Student: The target is chloramphenicol phosphotransferase: MSGRLILVHGASSAGKSTLCRAAQRVLPAPFLYHSPDLYFRDALPPGWRDLRDGFFAAFHRTYRVFSEQGVDVISDYIIESPEAFAELTSELEGIDVFWVGLHTPLEMLEQRERARGDRPVGDARRDLETVHTFRAYDLDLDGTPPPDVNAHLLAESWQRRTGAQT

The starting nanobody, numbered sequentially, is: QVQLQESGGGLVQAGGSLRLSCAASGSISRFTSVDWDRQAPGKQRELVATIFNYVAPRYADSVKGRFTISRDNAKNTVYLQMNSLKPEDTAVYYCNAYERFTDTGYEEYWGQGTQVTVSS

Tutor: All structures and outcomes here are computed predictions, not measurements.

Student: Is the R58Y/T102H/Y106M variant predicted to bind worse than the starting design? Binder R58 pairs with target E129, T102 contacts target P36 and D37, and Y106 contacts target D118, R119 and P120.

Tutor: Yes, worse. No reliable pose emerges. Losing a salt bridge or crowding T102's spot may contribute, but the mutations can't be separated. The starting design remains the parent sequence.

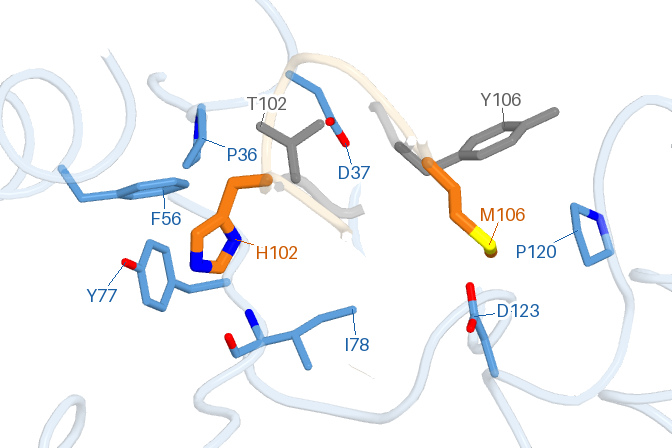
T102H and Y106M overlaid on the parent pose near target P36, D37 and P120, with old side chains gray, new ones orange and target residues blue. Throughout, dashed lines are the polar contacts of just the one model drawn; the description keeps to bonds found in a majority of the models.

Student: Does R58K/E99Y/R100H push affinity up or down? Besides binder R58's link to E129, E99 pairs with target R49 and R52, and R100 with target E80, D123 and D127.

Tutor: Down, in the prediction, with no dependable pose. The likely cost is removing CDR3 charges that complement both a basic and an acidic patch.

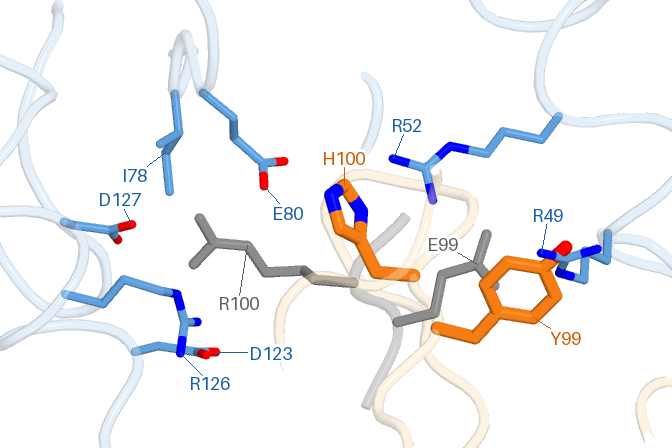
R100H and E99Y overlaid on the parent pose near target R49, R52, E80 and D123.

Student: What's the verdict on R100Q/Y106M? Binder R100 sits in that acidic patch, and Y106 lies against target R119 and P120.

Tutor: Unfavourable, with weaker predicted binding and an uncertain placement. Neutral glutamine cannot replace arginine's salt bridges, though Y106M may share the blame.

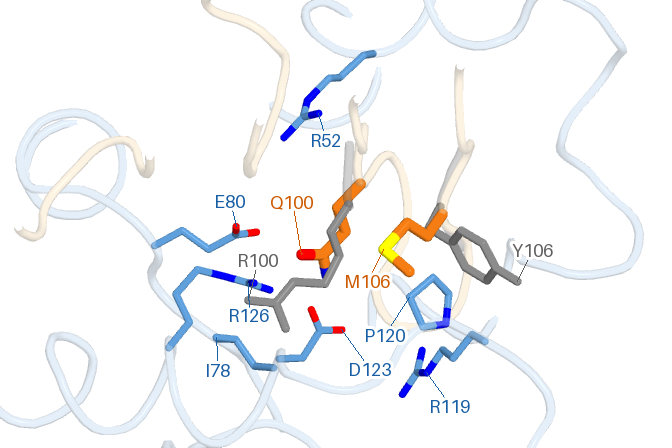
R100Q and Y106M overlaid on the parent pose near target E80, D123 and P120.

Student: Tell me whether F101Y/T104F/Y109R affects binding. Binder F101 rests against target W48, R49 and R52, T104 hydrogen-bonds to D37, and Y109 grazes R49.

Tutor: It seems to: predicted binding weakens, and the pose is unresolved. Phenylalanine lacks threonine's hydroxyl for D37, and a new arginine could repel R49.

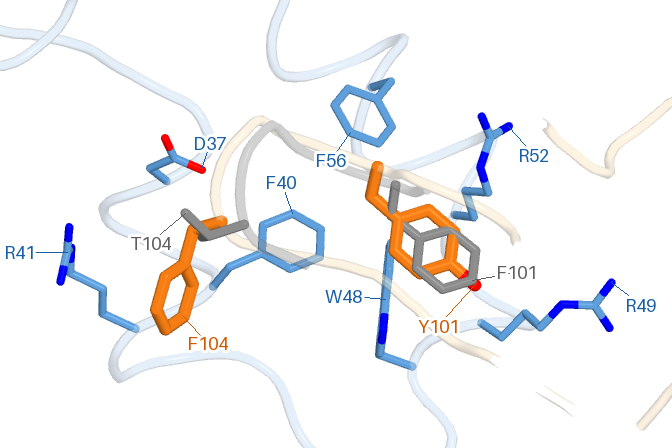
F101Y and T104F near target D37, W48 and R52.

Student: How would V55Q/A56S change the interaction? In CDR2, V55 touches target E129, while A56 has no lasting contact.

Tutor: It would strengthen it, as modelled, so this becomes the parent sequence. Q55 reaches target R126 as well as E129, while S56 stays unengaged. A longer, polar side chain plausibly suits this charged helix. Binder F101 and T102 also pick up target F56 and F40, respectively.

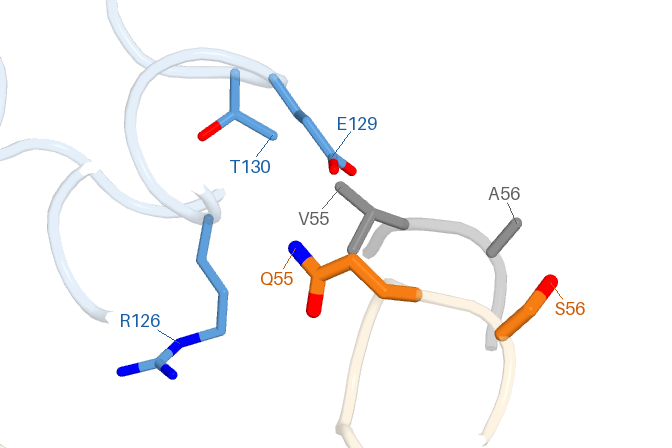
V55Q and A56S near target R126, E129 and T130.

Student: Is R30S/D103S/G105R worse than the new parent sequence? Binder R30 pairs with target D53, D103 pairs with K16 and R119, and G105 brushes D37.

Tutor: Yes, it is predicted to be worse. The binder docks differently: S30 moves to target D118 through P120, S103 to F56 and Y77, and R105 takes the acidic patch R100 occupied. Those new salt bridges apparently don't repay losing the original arrangement.

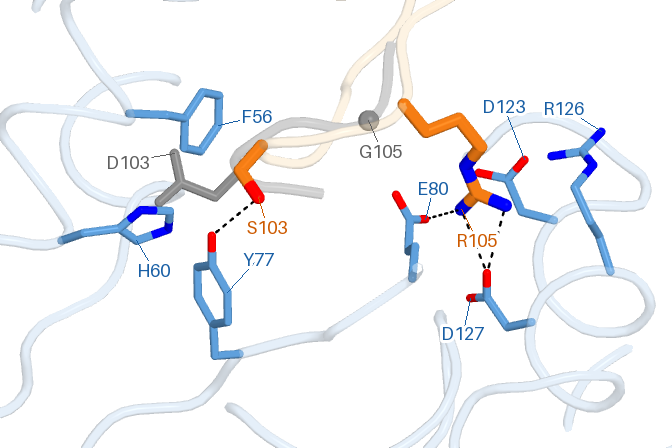
D103S and G105R near target F56, Y77, E80 and D123, with the parent overlaid on the variant's pose.

Student: I'd welcome your opinion on R30E/E99Y/Y109F: affinity up or down? Binder R30 pairs with target D53, E99 with R49 and R52, and Y109 skims R49.

Tutor: Sharply down, the prediction says, without a credible pose. E30 would face like-charged D53, and Y99 gives up the charge that suits the arginines.

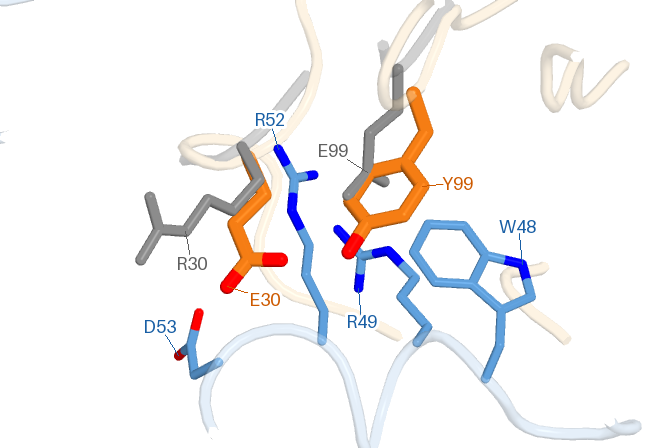
E99Y and R30E overlaid on the parent pose near target R49, R52 and D53.

Student: What's the verdict on D103S/Y109I? Binder D103 bonds with target S12, K16 and R119, while Y109 only grazes R49.

Tutor: Very unfavourable, with much weaker predicted binding and no settled pose. Serine is too short and uncharged to stand in for aspartate, which seems the likelier cause, although it isn't isolated.

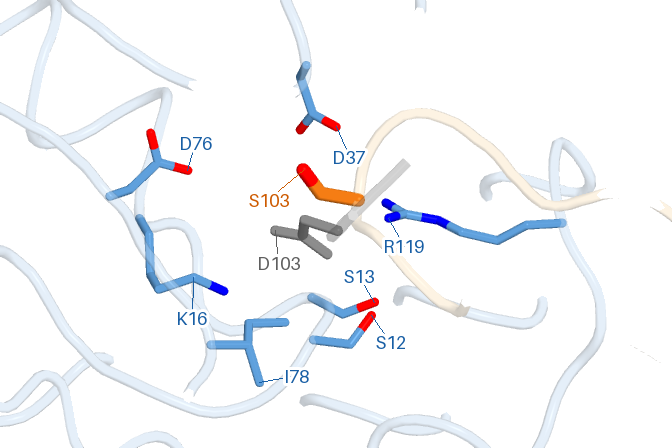
D103S overlaid on the parent pose near target S12, K16 and R119.

Student: Tell me whether F101W/Y109H affects binding. Binder F101 now nestles among target F40, W48, R52 and F56, and Y109 remains at R49's edge.

Tutor: It seems to: computed binding weakens greatly, and no clear pose forms. Tryptophan may overfill that largely aromatic pocket, but Y109H could also matter.

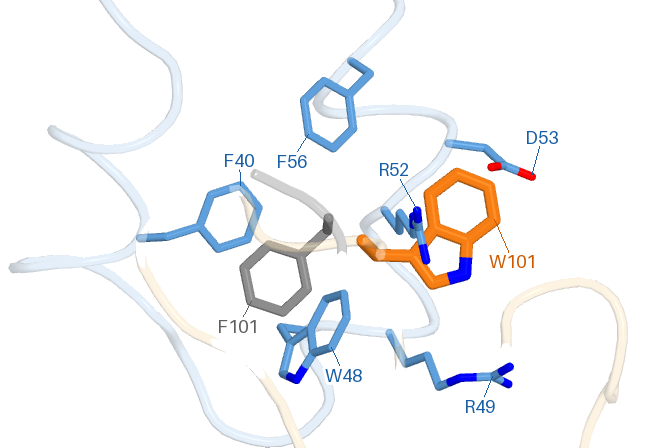
F101W overlaid on the parent pose near target F40, W48 and F56.

Student: How would D103E/Y106F/E108L change the interaction? Binder D103 engages target S12, K16 and R119, Y106 hydrogen-bonds to D118's backbone, and E108 brushes P120.

Tutor: It would strengthen it, by prediction, and all three carry forward. E103 keeps S12 and K16 and reaches S13's backbone, though the R119 salt bridge goes. F106 lies against D118 and R119, and L108 makes only glancing contact. Glutamate's extra length may help, keeping the charge while easing it away from target D37 and D76, but no mutation earns sole credit.

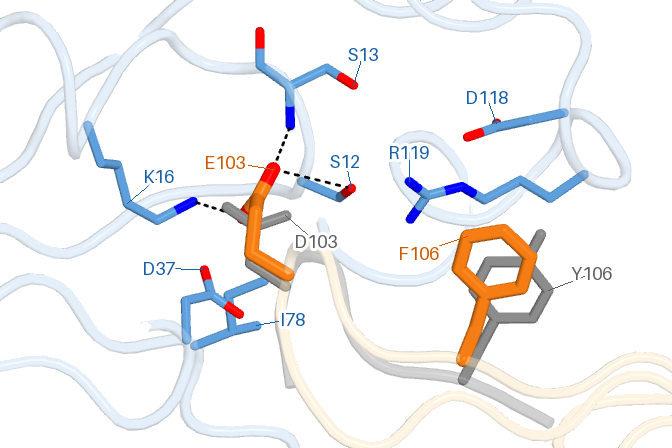
D103E and Y106F near target S12, S13, K16 and R119.

Student: Is F52P/P57T/E107Y worse than this parent sequence? Binder F52 leans on target R126, while P57 and E107 have no stable partners.

Tutor: No, it is predicted to be better, and becomes the parent sequence. Y107 packs against and hydrogen-bonds to target W48, a plausible gain. P52 still touches R126, and T57 stays free. CDR2 may also settle differently, since Q55 trades a hydrogen bond to E129 for one to R126's backbone.

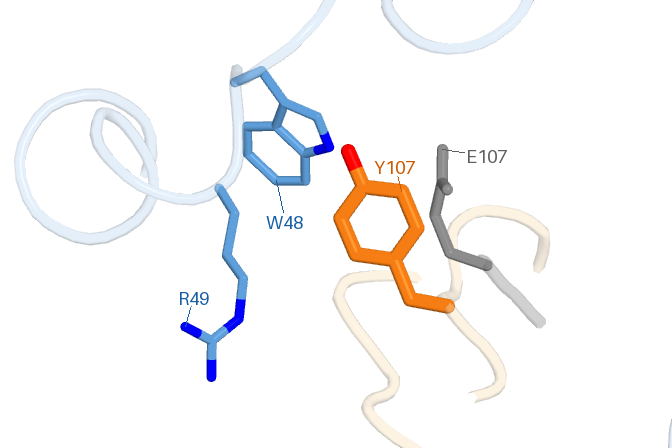
E107Y near target W48 and R49.

Student: Does F31D/Y107L push affinity up or down? Binder F31 just reaches target R49, and Y107 holds W48.

Tutor: Far down, as computed, with no trustworthy pose. Leucine lacks tyrosine's ring and hydroxyl. Yet earlier parents docked without that contact, so F31D may contribute, perhaps by unsettling CDR1.

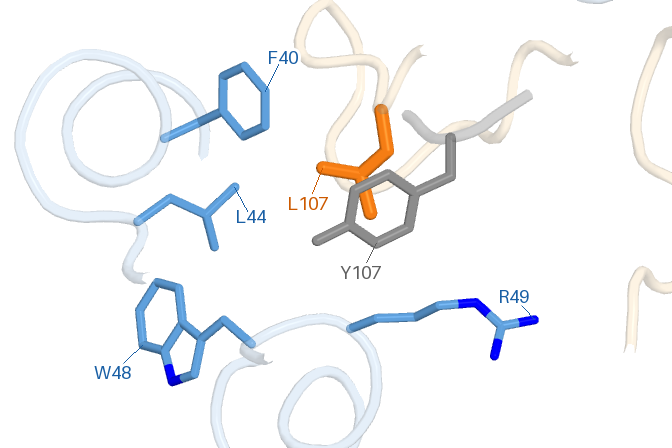
Y107L near target F40, W48 and R49.

Student: What's the verdict on R30S/Q55V/S56P? Binder R30 pairs with target D53, Q55 hydrogen-bonds to R126 and T130, and S56 now hydrogen-bonds to E129.

Tutor: Unfavourable, with weaker modelled binding. S30 loses the salt bridge, V55 merely rests on R126 and E129, and P56 hardly meets E129. The lost polar bonds probably explain it: valine's side chain forms none, and proline has neither a hydroxyl nor a backbone NH.

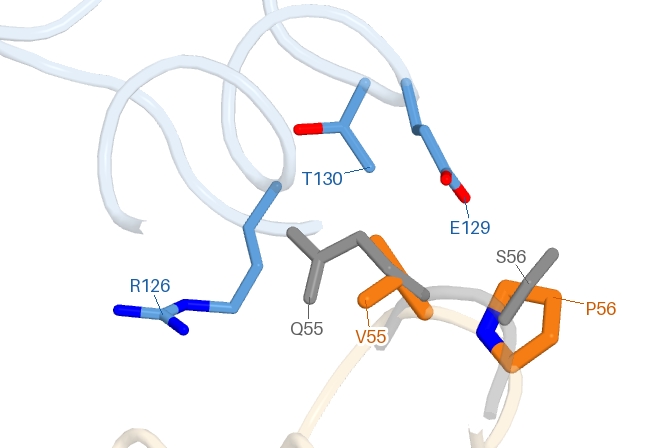
Q55V and S56P near target R126, E129 and T130.

Student: Tell me whether S33P/P52V/E103Y affects binding. Binder S33 and P52 touch target R126, and E103 bonds with S12, S13 and K16.

Tutor: It seems to: predicted binding weakens greatly, leaving no reliable pose. Bulky, neutral tyrosine probably suits the K16 site poorly, and proline could distort CDR1.

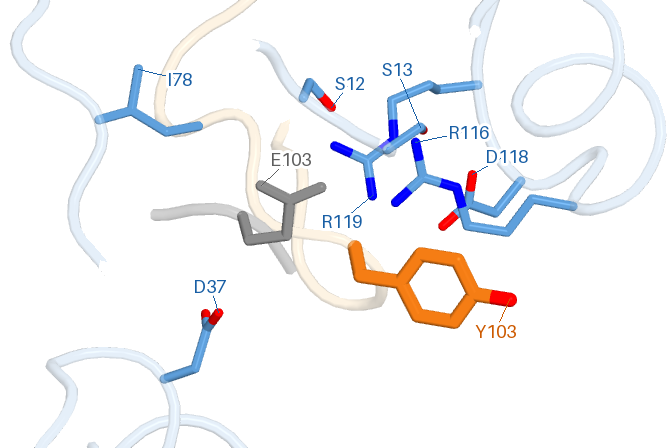
E103Y overlaid on the parent pose near target S12, S13 and R119.

Student: How would R30Y/P52E/F106D change the interaction? Binder R30 pairs with target D53, P52 touches R126, and F106 covers D118 and R119.

Tutor: It would weaken it greatly, in the model. Yet Y30 hydrogen-bonds to D53, E52 forms salt bridges with R125 and R126, and D106 forms one with R119. Binder S33 and Q55 do lose R126, and burying charges is costly, but the contacts don't fully explain so large a drop.

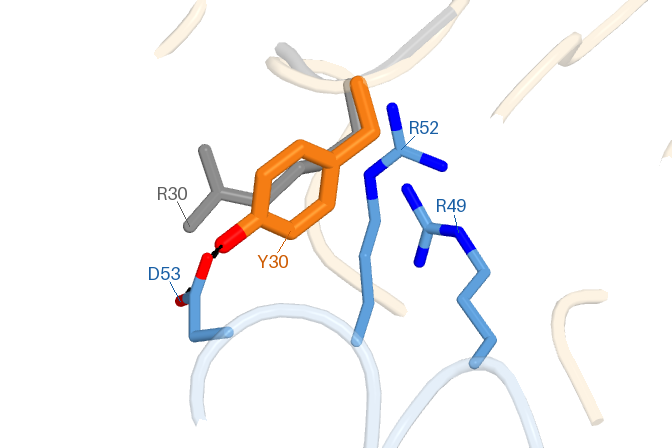
R30Y near target R49, R52 and D53.

Student: Is S27G/Y54R/F101G worse than the parent sequence? Binder S27's backbone bonds to target R49, Y54 rests on S81 and P82, and F101 fills the aromatic pocket.

Tutor: Yes, it is predicted to be far worse, with no convincing pose. Glycine would leave the pocket empty and loosen CDR3, though the other mutations may add to the loss.

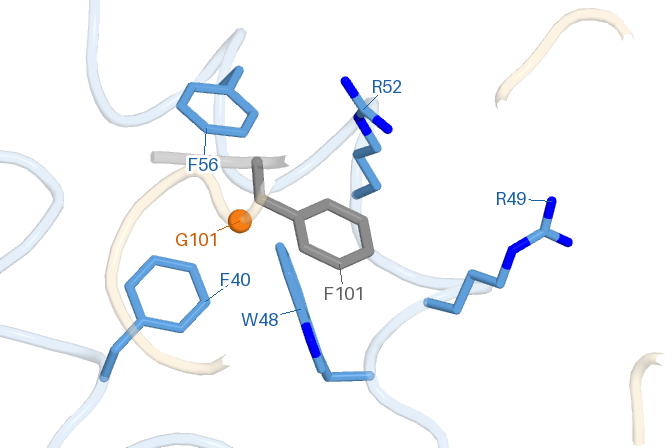
F101G overlaid on the parent pose near target F40, W48 and F56.

Student: Which design is best overall?

Tutor: The one combining V55Q/A56S, D103E/Y106F/E108L and F52P/P57T/E107Y. It is predicted to bind far better than the start, with moderate confidence in its interface.

Its sequence is: QVQLQESGGGLVQAGGSLRLSCAASGSISRFTSVDWDRQAPGKQRELVATIPNYQSTRYADSVKGRFTISRDNAKNTVYLQMNSLKPEDTAVYYCNAYERFTETGFYLYWGQGTQVTVSS

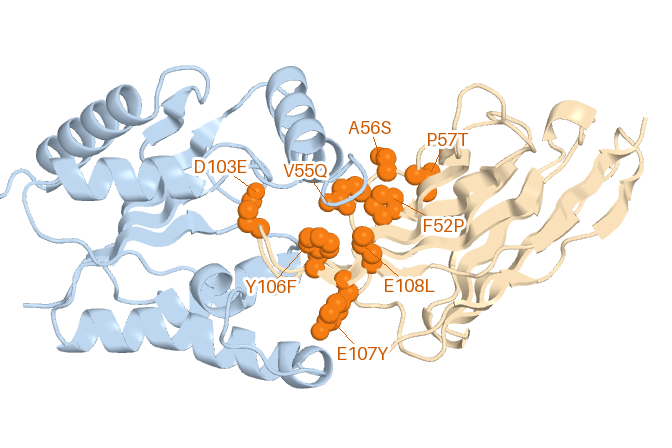
The final complex, with the target pale blue, the binder pale orange and side chains differing from the start as orange spheres.

Student: What does this target want from a binder?

Tutor: The predictions favor a CDR3 that matches its alternating charges: binder E99 for target R49 and R52, R100 for E80, D123 and D127, and an acid at 103 for K16. They favor phenylalanine at 101 in the aromatic pocket, threonines at 102 and 104 for D37, and aromatic rings at 106 and 107 against R119 and W48. Outside CDR3, they favor binder R30 facing target D53, and polar Q55 and S56 along the helix carrying R126, E129 and T130.

They disfavor neutralizing those charges, resizing F101, or assuming that extra salt bridges must help. Because mutations came in groups, each single-position preference remains an inference.